The starting design is an antibody Fv modelled against immunity protein 22 of a gammaproteobacterial polymorphic toxin system. Its heavy chain (HC) lies mostly across target loops, while its light chain (LC) gathers around an exposed tryptophan in a helix.

Target: MNEQKTIPRSVWYGLDGKSYDSIAQELNSEDPLSRKWAAIYAIYKYKFLTNDPFRYYDFINNSKNSRYAIIIFSVPIETLETSDGIDDRDINIENFEELNSEEEINSFLKNNQVNPELFTAPWRCDYPL

Starting design: VH: QVQLVQSGAEVKKPGSSVKVSCKASGGSIISGSIHWVRQAPGQGLEWIGRIIPILDITNYNQKFKGRATITADKSTSTAYMELSSLRSEDTAVYYCARTKYASSGRLAYWGQGTLVTVSS VL: QIQLTQSPSSLSASVGDRVTITCSASSSPEPMYWYQQKPGKAPKAWIYYTDRLQSGVPSRFSGSGSGTDYTLTISSLQPEDFATYYCQQYEGNTFTFGGGTKVEIK

Predicted starting complex, target first:
């Protein structure tokens, strides 16, 4: 075992396999009126349809050149409670990168003080996307 | 307010196929996942599969893989479930249900159900 | 695929009784979801994320559990609570329901 914390192996292989389309964790929000998450997407598995008028969120649709995308963002609690979904205007991005390896992901997580061991399936952290 | 309206009851012969529709009224199917759940008479709920329309991702209960096909038409806010090679044990009420978010495990919205009867 | 076993499959209880329904999983399916279904009707979301009540659900309902064992509790059964209750989990992009627990008036 190296000295660097990593994403749990079953969670990582779930993302890099067929078990999960994304993985996430909830973070402590400095704004008491918002909730905050970190999420990792295996965008190499996604088919980008540039002419599709019905698209996912901008940060995914604009991510075309890498294997992974990682985002740290918050959403107002009022929006989470009252809306029938989240659109791009409700996503307050704190940090975002397109990355090509687990090593680059781990560096991003370290630089942003995100514990990689807390990643899980998105439905286990009430992920809103 | 989102409402899910399903197509009407159907009577089918063994070996045929059925296609049930589920249309979002007062909203759209784009922001979540659409699930199909059936219930045979006097029995419990059985998950068939789901689609995430905006990502075009489908997943099926292994029991139905090869017989069930779930699709969606985003422009009409309508999801479909087709079940082929029907047998009498496929007689059930078929529900569509929707999550609020693509990644959610909560089936927050349910259609009224569609009775499919398979008899010779 | 995770299997969910609900217990009991049915029960009879009097108005005012405390009712507990259990859902046991073959592996840890955290969190757990619960649905109420009345005869001839579609299921309704009832408890989500193990212990959060859907809007409009009476406070006599509660959910709890962790690991493989989860419960739905009704602290004081009311006539309108007669229904079948289902647990549900979500893992590996697949959903599984428990077999259901039918609650009847004694």
């Amino acid at each position: 075992m190296n000295e660097q914390k990593t994403i749990p192996r079953s969670v990582w292989y779930g993302l890099d396999g067929k078990s999960y389309d994304s993985i996430a964790q909830e973070l402590n929000s400095e704004d008491p009126l918002s909730r905050k998450w970190a999420a990792i997407y295996a965008i190499y598995k996604y088919k980008f349809l540039t002419n599709d008028p019905f698209r996912y969120y901008d940060f995914i649709n604009n991510s075309k050149n890498s294997r992974y995308a990682i985002i740290i963002f918050s959403v107002p609690i009022e929006t989470l409670e009252t809306s029938d979904g989240i659109d791009d205007r409700d996503i307050n991005i704190e940090n975002f990168e397109e990355l090509n390896s687990e090593e680059e992901i781990n560096s991003f997580l370290k630089n942003n003080q995100v514990n990689p061991e807390l990643f899980t399936a998105p439905w286990r952290c009430d992920y809103p996307l | 307010q989102v409402q899910l309206v399903q197509s009407g009851a159907e009577v089918k012969k063994p070996g045929s196929s059925v296609k049930v529709s589920c249309k979002a009224s007062g909203g759209s199917i784009i922001s979540g996942s659409i699930h199909w759940v059936r219930q045979a008479p006097g029995q419990g709920l059985e998950w068939i599969g789901r689609i995430i329309p905006i990502l075009d991702i489908t997943n099926y209960n292994q029991k139905f893989k090869g017989r069930a096909t779930i699709t969606a038409d985003k422009s009409t806010s309508t999801a479909y479930m087709e079940l082929s090679s029907l047998r009498s044990e496929d007689t059930a009420v078929y529900y569509c249900a929707r999550t609020k978010y693509a990644s959610s495990g909560r089936l927050a919205y349910w259609g009224q159900g569609t009775l499919v009867t398979v008899s010779s | 695929q995770i299997q969910l076993t609900q217990s009991p499959s049915s029960l009879s209880a009097s108005v005012g009784d405390r009712v507990t329904i259990t859902c046991s999983a073959s592996s840890s399916p955290e969190p757990m979801y619960w649905y109420q279904q009345k005869p001839g009707k579609a299921p309704k979301a009832w408890i989500y994320y193990t212990d959060r009540l859907q809007s409009g659900v009476p406070s006599r309902f509660s959910g709890s559990g962790s690991g493989t064992d989860y419960t739905l509790t009704i602290s004081s059964l009311q006539p309108e609570d007669f229904a079948t209750y289902y647990c549900q989990q979500y893992e590996g992009n697949t959903f599984t329901f428990g077999g259901g627990t039918k609650v009847e008036i004694k």

Binder residues are marked HC or LC, and all others belong to the target. Numbering is sequential along each chain. CDR-H2 rests on Tyr46, Phe54 and Tyr56, CDR-H3 reaches Asp84 and the target's C-terminus, and the LC loops meet Lys18 to Tyr20 and Trp123 to Asp126. All structures and binding effects here come from computed models of the complex, not from measurement.

Round 1 combines HC I30D, LC E30N and LC N93W. HC Ile30 lies against Phe54, the backbone of LC Glu30 hydrogen-bonds to Arg124, and LC Asn93 bonds to the backbone of Lys18 and Ser19. Together the mutations are predicted to render the binder less potent. No reliable pose emerges. A charge beside Phe54 or the loss of a small polar side chain could be responsible, but the effects cannot be separated.

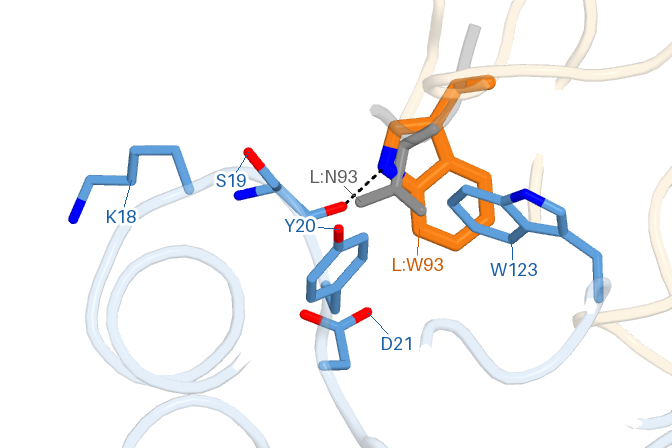
LC N93W near Lys18, Ser19 and Trp123, with the old side chain gray, the new one orange and target residues blue. Dashes in these pictures mark polar contacts in a single prediction; the discussion ignores those that don't recur across predictions.

Round 2 makes LC Y49K in CDR-L2, where the tyrosine covers Arg124, Cys125 and Asp126 and hydrogen-bonds to the Arg124 backbone. The mutation seems inconsequential for predicted binding and is not kept. The lysine touches only Asp126, so attraction to that acid, or new hydrogen bonds from the HC, may offset the lost contacts.

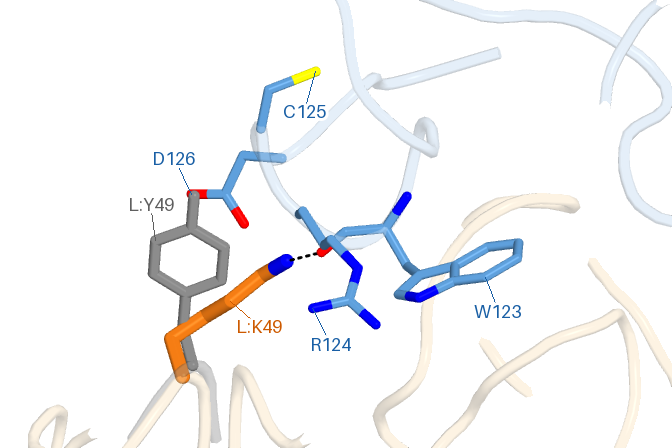
LC Y49K beside Arg124, Cys125 and Asp126.

Round 3 tries HC L55I in CDR-H2, where the leucine nestles against Tyr46 and Tyr56. Following this mutation, the design is expected to bind more weakly than the start. Isoleucine retains Tyr46 but loses Tyr56, suggesting that a side chain branched nearer the backbone cannot span both rings.

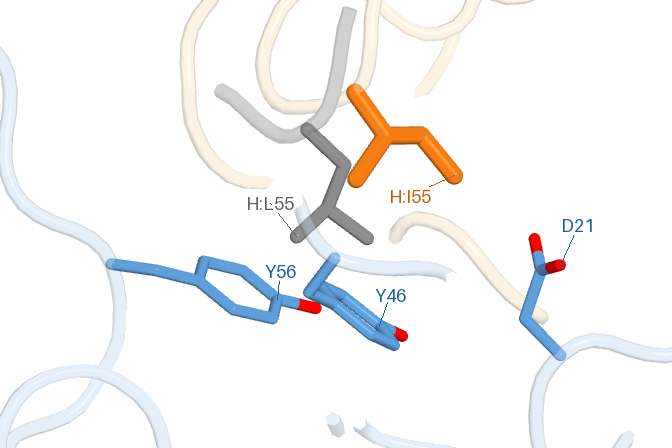
HC L55I with Asp21, Tyr46 and Tyr56.

Round 4 replaces the same leucine, against the same two tyrosines, through HC L55V. Predicted binding goes down sharply. The model cannot place this variant with confidence, but valine branches like isoleucine and is shorter, so it plausibly fills the space even less well.

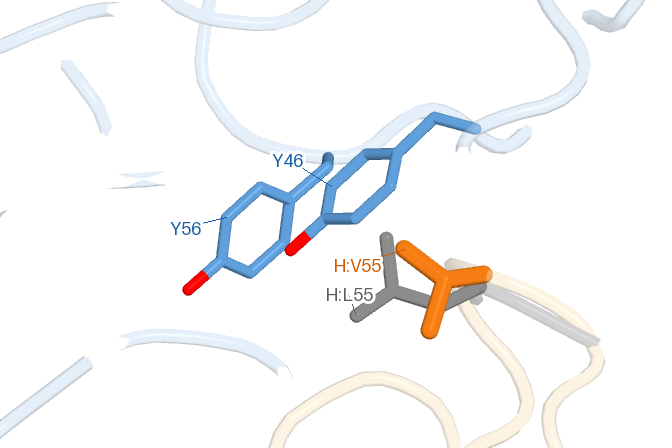
HC L55V laid onto the earlier design's pose, with Tyr46 and Tyr56.

Round 5 joins HC L55Y, again at the tyrosine pair, with LC P31G and LC R52W. LC Pro31 leans on Trp123 and Arg124, and LC Arg52 forms a salt bridge with Asp126 close to the like-charged Arg35. For computed binding, the set is highly detrimental, and the start remains the best design so far. There is no dependable pose to inspect. Crowding by larger rings, a floppier CDR-L1 and a missing charge pair are all possible causes.

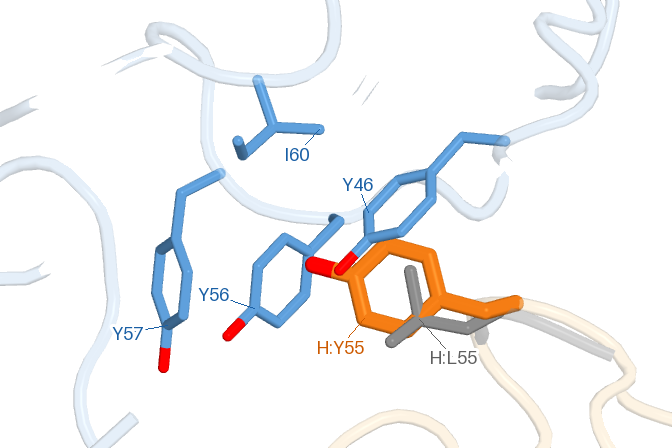
HC L55Y superimposed on the earlier design's pose, near Tyr46, Tyr56, Tyr57 and Ile60.

Round 6 makes HC I54A, at a CDR-H2 isoleucine that contacts Phe54, Arg55 and Tyr56. This yields a tighter binder in the model and is carried forward. Alanine touches only Tyr56, and LC Tyr49 loses its contact with Cys125. These losses do not explain the gain, though a smaller residue may let the loop settle with less strain.

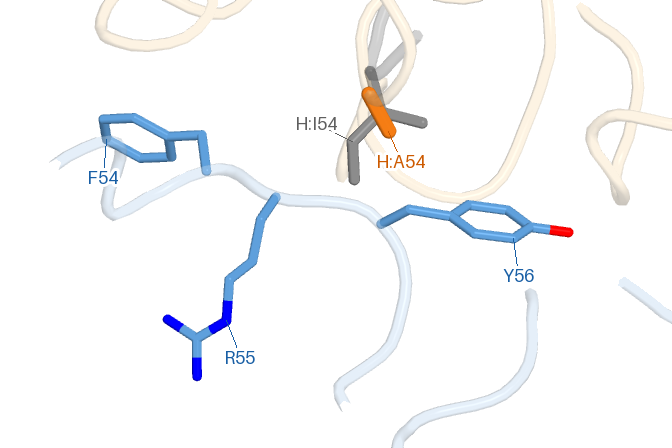
HC I54A next to Phe54, Arg55 and Tyr56.

Round 7 introduces LC Y90V in CDR-L3, where the tyrosine sits against Trp123 and hydrogen-bonds to it through the binder's backbone. The mutation is predicted to make the binder more potent and is kept. Valine preserves both interactions. LC Glu30 trades its backbone bond to Arg124 for packing and a salt bridge there, plus a hydrogen bond to Trp123, while LC Glu91 loses its bond to Tyr20. A compact aliphatic side chain may help the neighboring loops fit around the tryptophan.

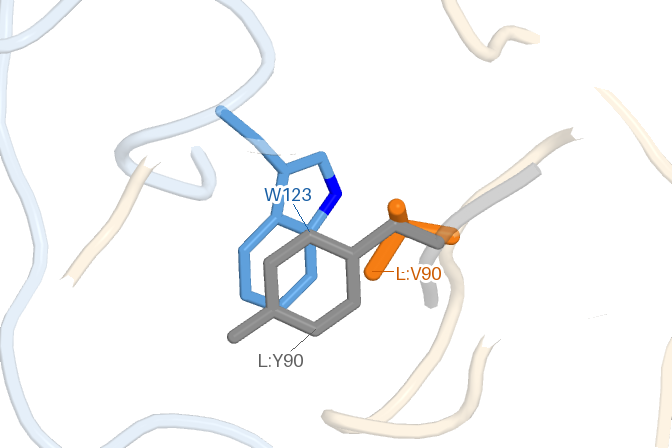
LC Y90V against Trp123.

Round 8 tests LC R52Y, replacing the CDR-L2 arginine that pairs with Asp126 near Arg35. Placed in the best design so far, it appears very unfavorable to modelled binding. No trustworthy pose results. Tyrosine cannot form the salt bridge, which probably matters more than any relief from repulsion by Arg35.

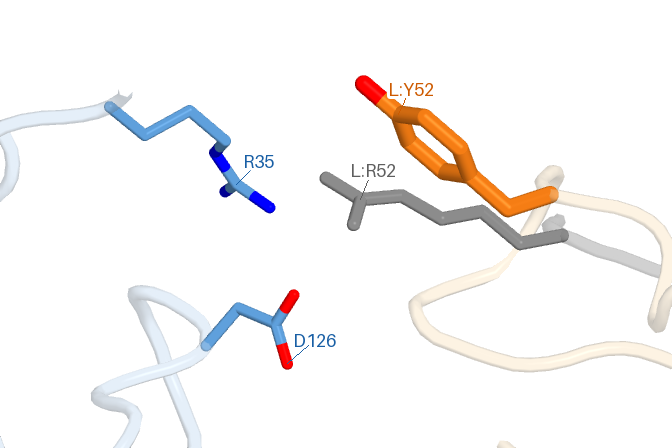
LC R52Y with Arg35 and Asp126.

Round 9 makes LC P29V, at a CDR-L1 proline that only grazes Arg124. After this mutation the design is predicted to bind more strongly, and it becomes the best design so far. Valine is just as peripheral, but LC Glu91 regains its hydrogen bond to Tyr20 as LC Glu30 loses its bond to Trp123. The benefit is likely indirect, perhaps from freeing a backbone that proline constrained.

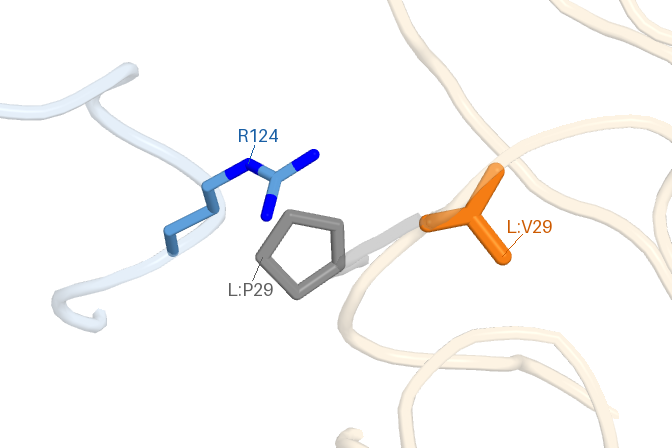
LC P29V near Arg124.

Round 10 combines HC S31G, LC G92F and LC N93G. HC Ser31 brushes Asp84 and Gly85, and LC Gly92 skims Lys18 to Tyr20 and Trp123. LC Asn93 hydrogen-bonds to Asp21 and the backbone of Lys18 and Ser19. With these mutations, computed binding drops steeply. The phenylalanine settles on Ser19 and Tyr20, but HC Gly31 has no lasting contact and LC Gly93 scarcely reaches Trp123. The asparagine's bonds vanish, as does the salt bridge from HC Arg50 to Asp21. These losses probably outweigh new HC hydrogen bonds to Leu80 and Asp84.

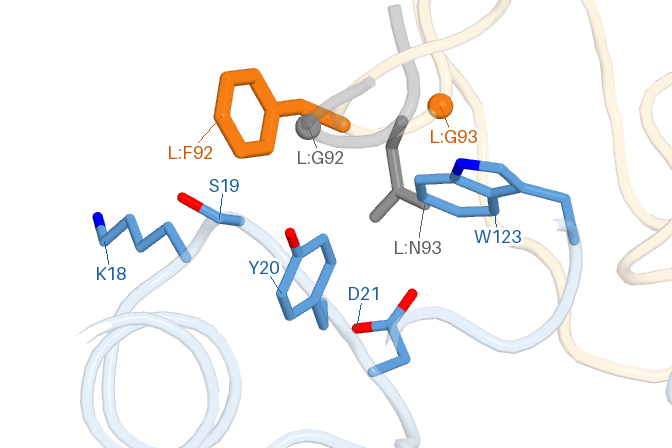
LC N93G and LC G92F beside Lys18 to Asp21 and Trp123.

Round 11 changes that lightly contacting CDR-L3 glycine alone, with LC G92Y. For predicted binding the mutation is neutral, and the glycine stays. The tyrosine rests on Ser19, and LC Asn93 adds contact with Trp123. Since a ring is tolerated here, the previous round's decline more likely stems from one or both new glycines.

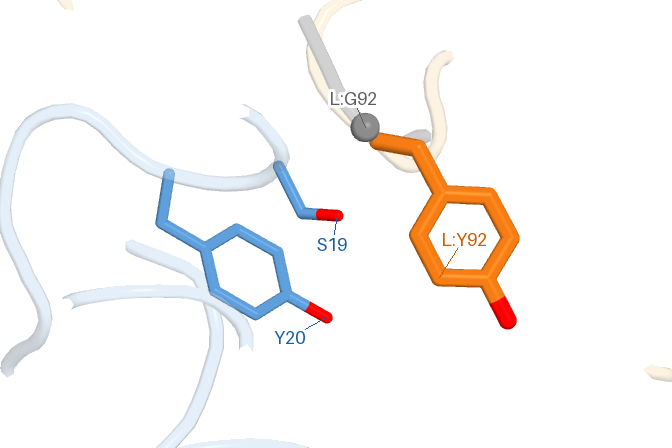
LC G92Y with Ser19 and Tyr20.

Round 12 brings together HC A54E, LC Y33D and LC R52Q. HC Ala54 touches Tyr56 and shares a backbone hydrogen bond with it, LC Tyr33 lies at the edge of Trp123, and LC Arg52 pairs with Asp126. Applied to the best design so far, the set yields a much looser binder in the model. The glutamate contacts Arg55 and Tyr56, but neither new LC residue holds on to the target, and HC Lys74 stops packing against Phe54. The broken salt bridge is a likely contributor, in line with round 8, though it is not isolated here.

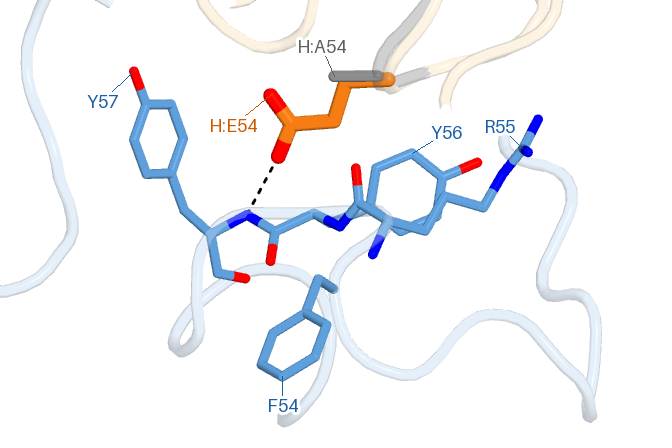
HC A54E alongside Phe54, Arg55, Tyr56 and Tyr57.

Round 13 makes HC Y109R, at a CDR-H3 tyrosine that hydrogen-bonds to Asp84. This is expected to leave the binder far less potent. Despite its complementary charge, the arginine finds no stable partner on the target, and LC Tyr49 loses its packing on Arg124. The site seems to depend on a hydroxyl positioned by a rigid ring more than on nearby positive charge.

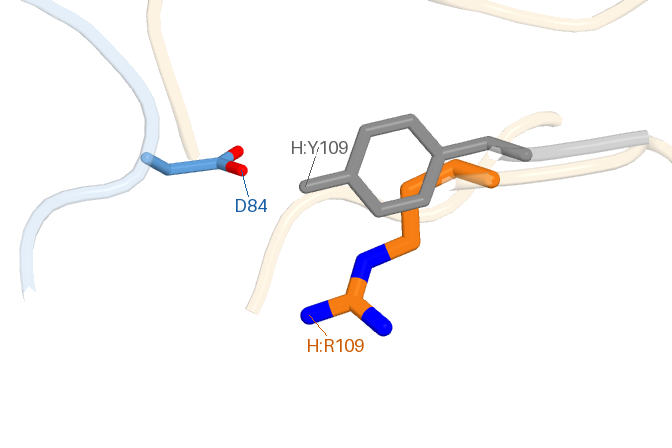
HC Y109R near Asp84.

Round 14 combines HC G32A, HC R106Y and LC V90I. The HC positions, in CDR-H1 and CDR-H3, have no consistent target contact, while LC Val90 sits on Trp123. The combination appears favorable to predicted binding and is kept. Isoleucine maintains the packing and backbone bond with Trp123, and neither new HC residue engages the target steadily. Elsewhere, HC Ser75 meets Phe54 and HC Arg98 bonds to the Asp84 backbone. Fuller packing or altered loop shape could account for the gain, but no single mutation can be credited.

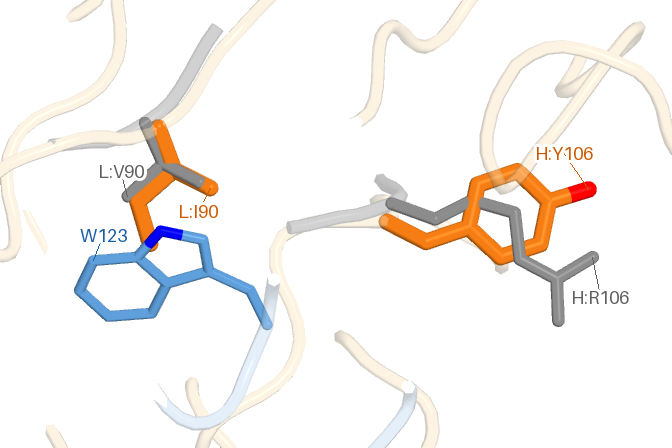
LC V90I and HC R106Y, shown with Trp123.

This design is the best overall and is predicted to bind far better than the start. Relative to the start, it carries HC G32A, I54A and R106Y, and LC P29V and Y90I.

Final design: VH: QVQLVQSGAEVKKPGSSVKVSCKASGGSIISASIHWVRQAPGQGLEWIGRIIPALDITNYNQKFKGRATITADKSTSTAYMELSSLRSEDTAVYYCARTKYASSGYLAYWGQGTLVTVSS VL: QIQLTQSPSSLSASVGDRVTITCSASSSVEPMYWYQQKPGKAPKAWIYYTDRLQSGVPSRFSGSGSGTDYTLTISSLQPEDFATYYCQQIEGNTFTFGGGTKVEIK

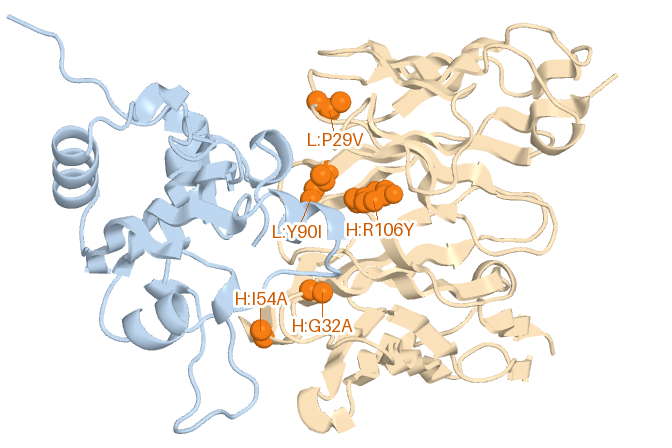
The whole final complex, with the target pale blue, the binder pale orange and side chains that differ from the start as orange spheres.

Against this target, the predictions favor well-sized aliphatic side chains on the aromatic surfaces: leucine at HC 55 to span Tyr46 and Tyr56, a small alanine at HC 54, and valine or isoleucine at LC 90 against Trp123. They also prefer valine to proline at the peripheral LC 29. Around that packing they favor specific polar partners, namely LC Arg52 for Asp126, HC Tyr109 for Asp84 and, on the evidence of combined mutations only, LC Asn93 for the loop from Lys18 to Asp21. Lysine at LC 49 and tyrosine at LC 92 are tolerated without gain. The changes to avoid, by these predictions, are beta-branched residues at HC 55, loss of the positive charge at LC 52, arginine at HC 109, and probably glycine or tryptophan at LC 93.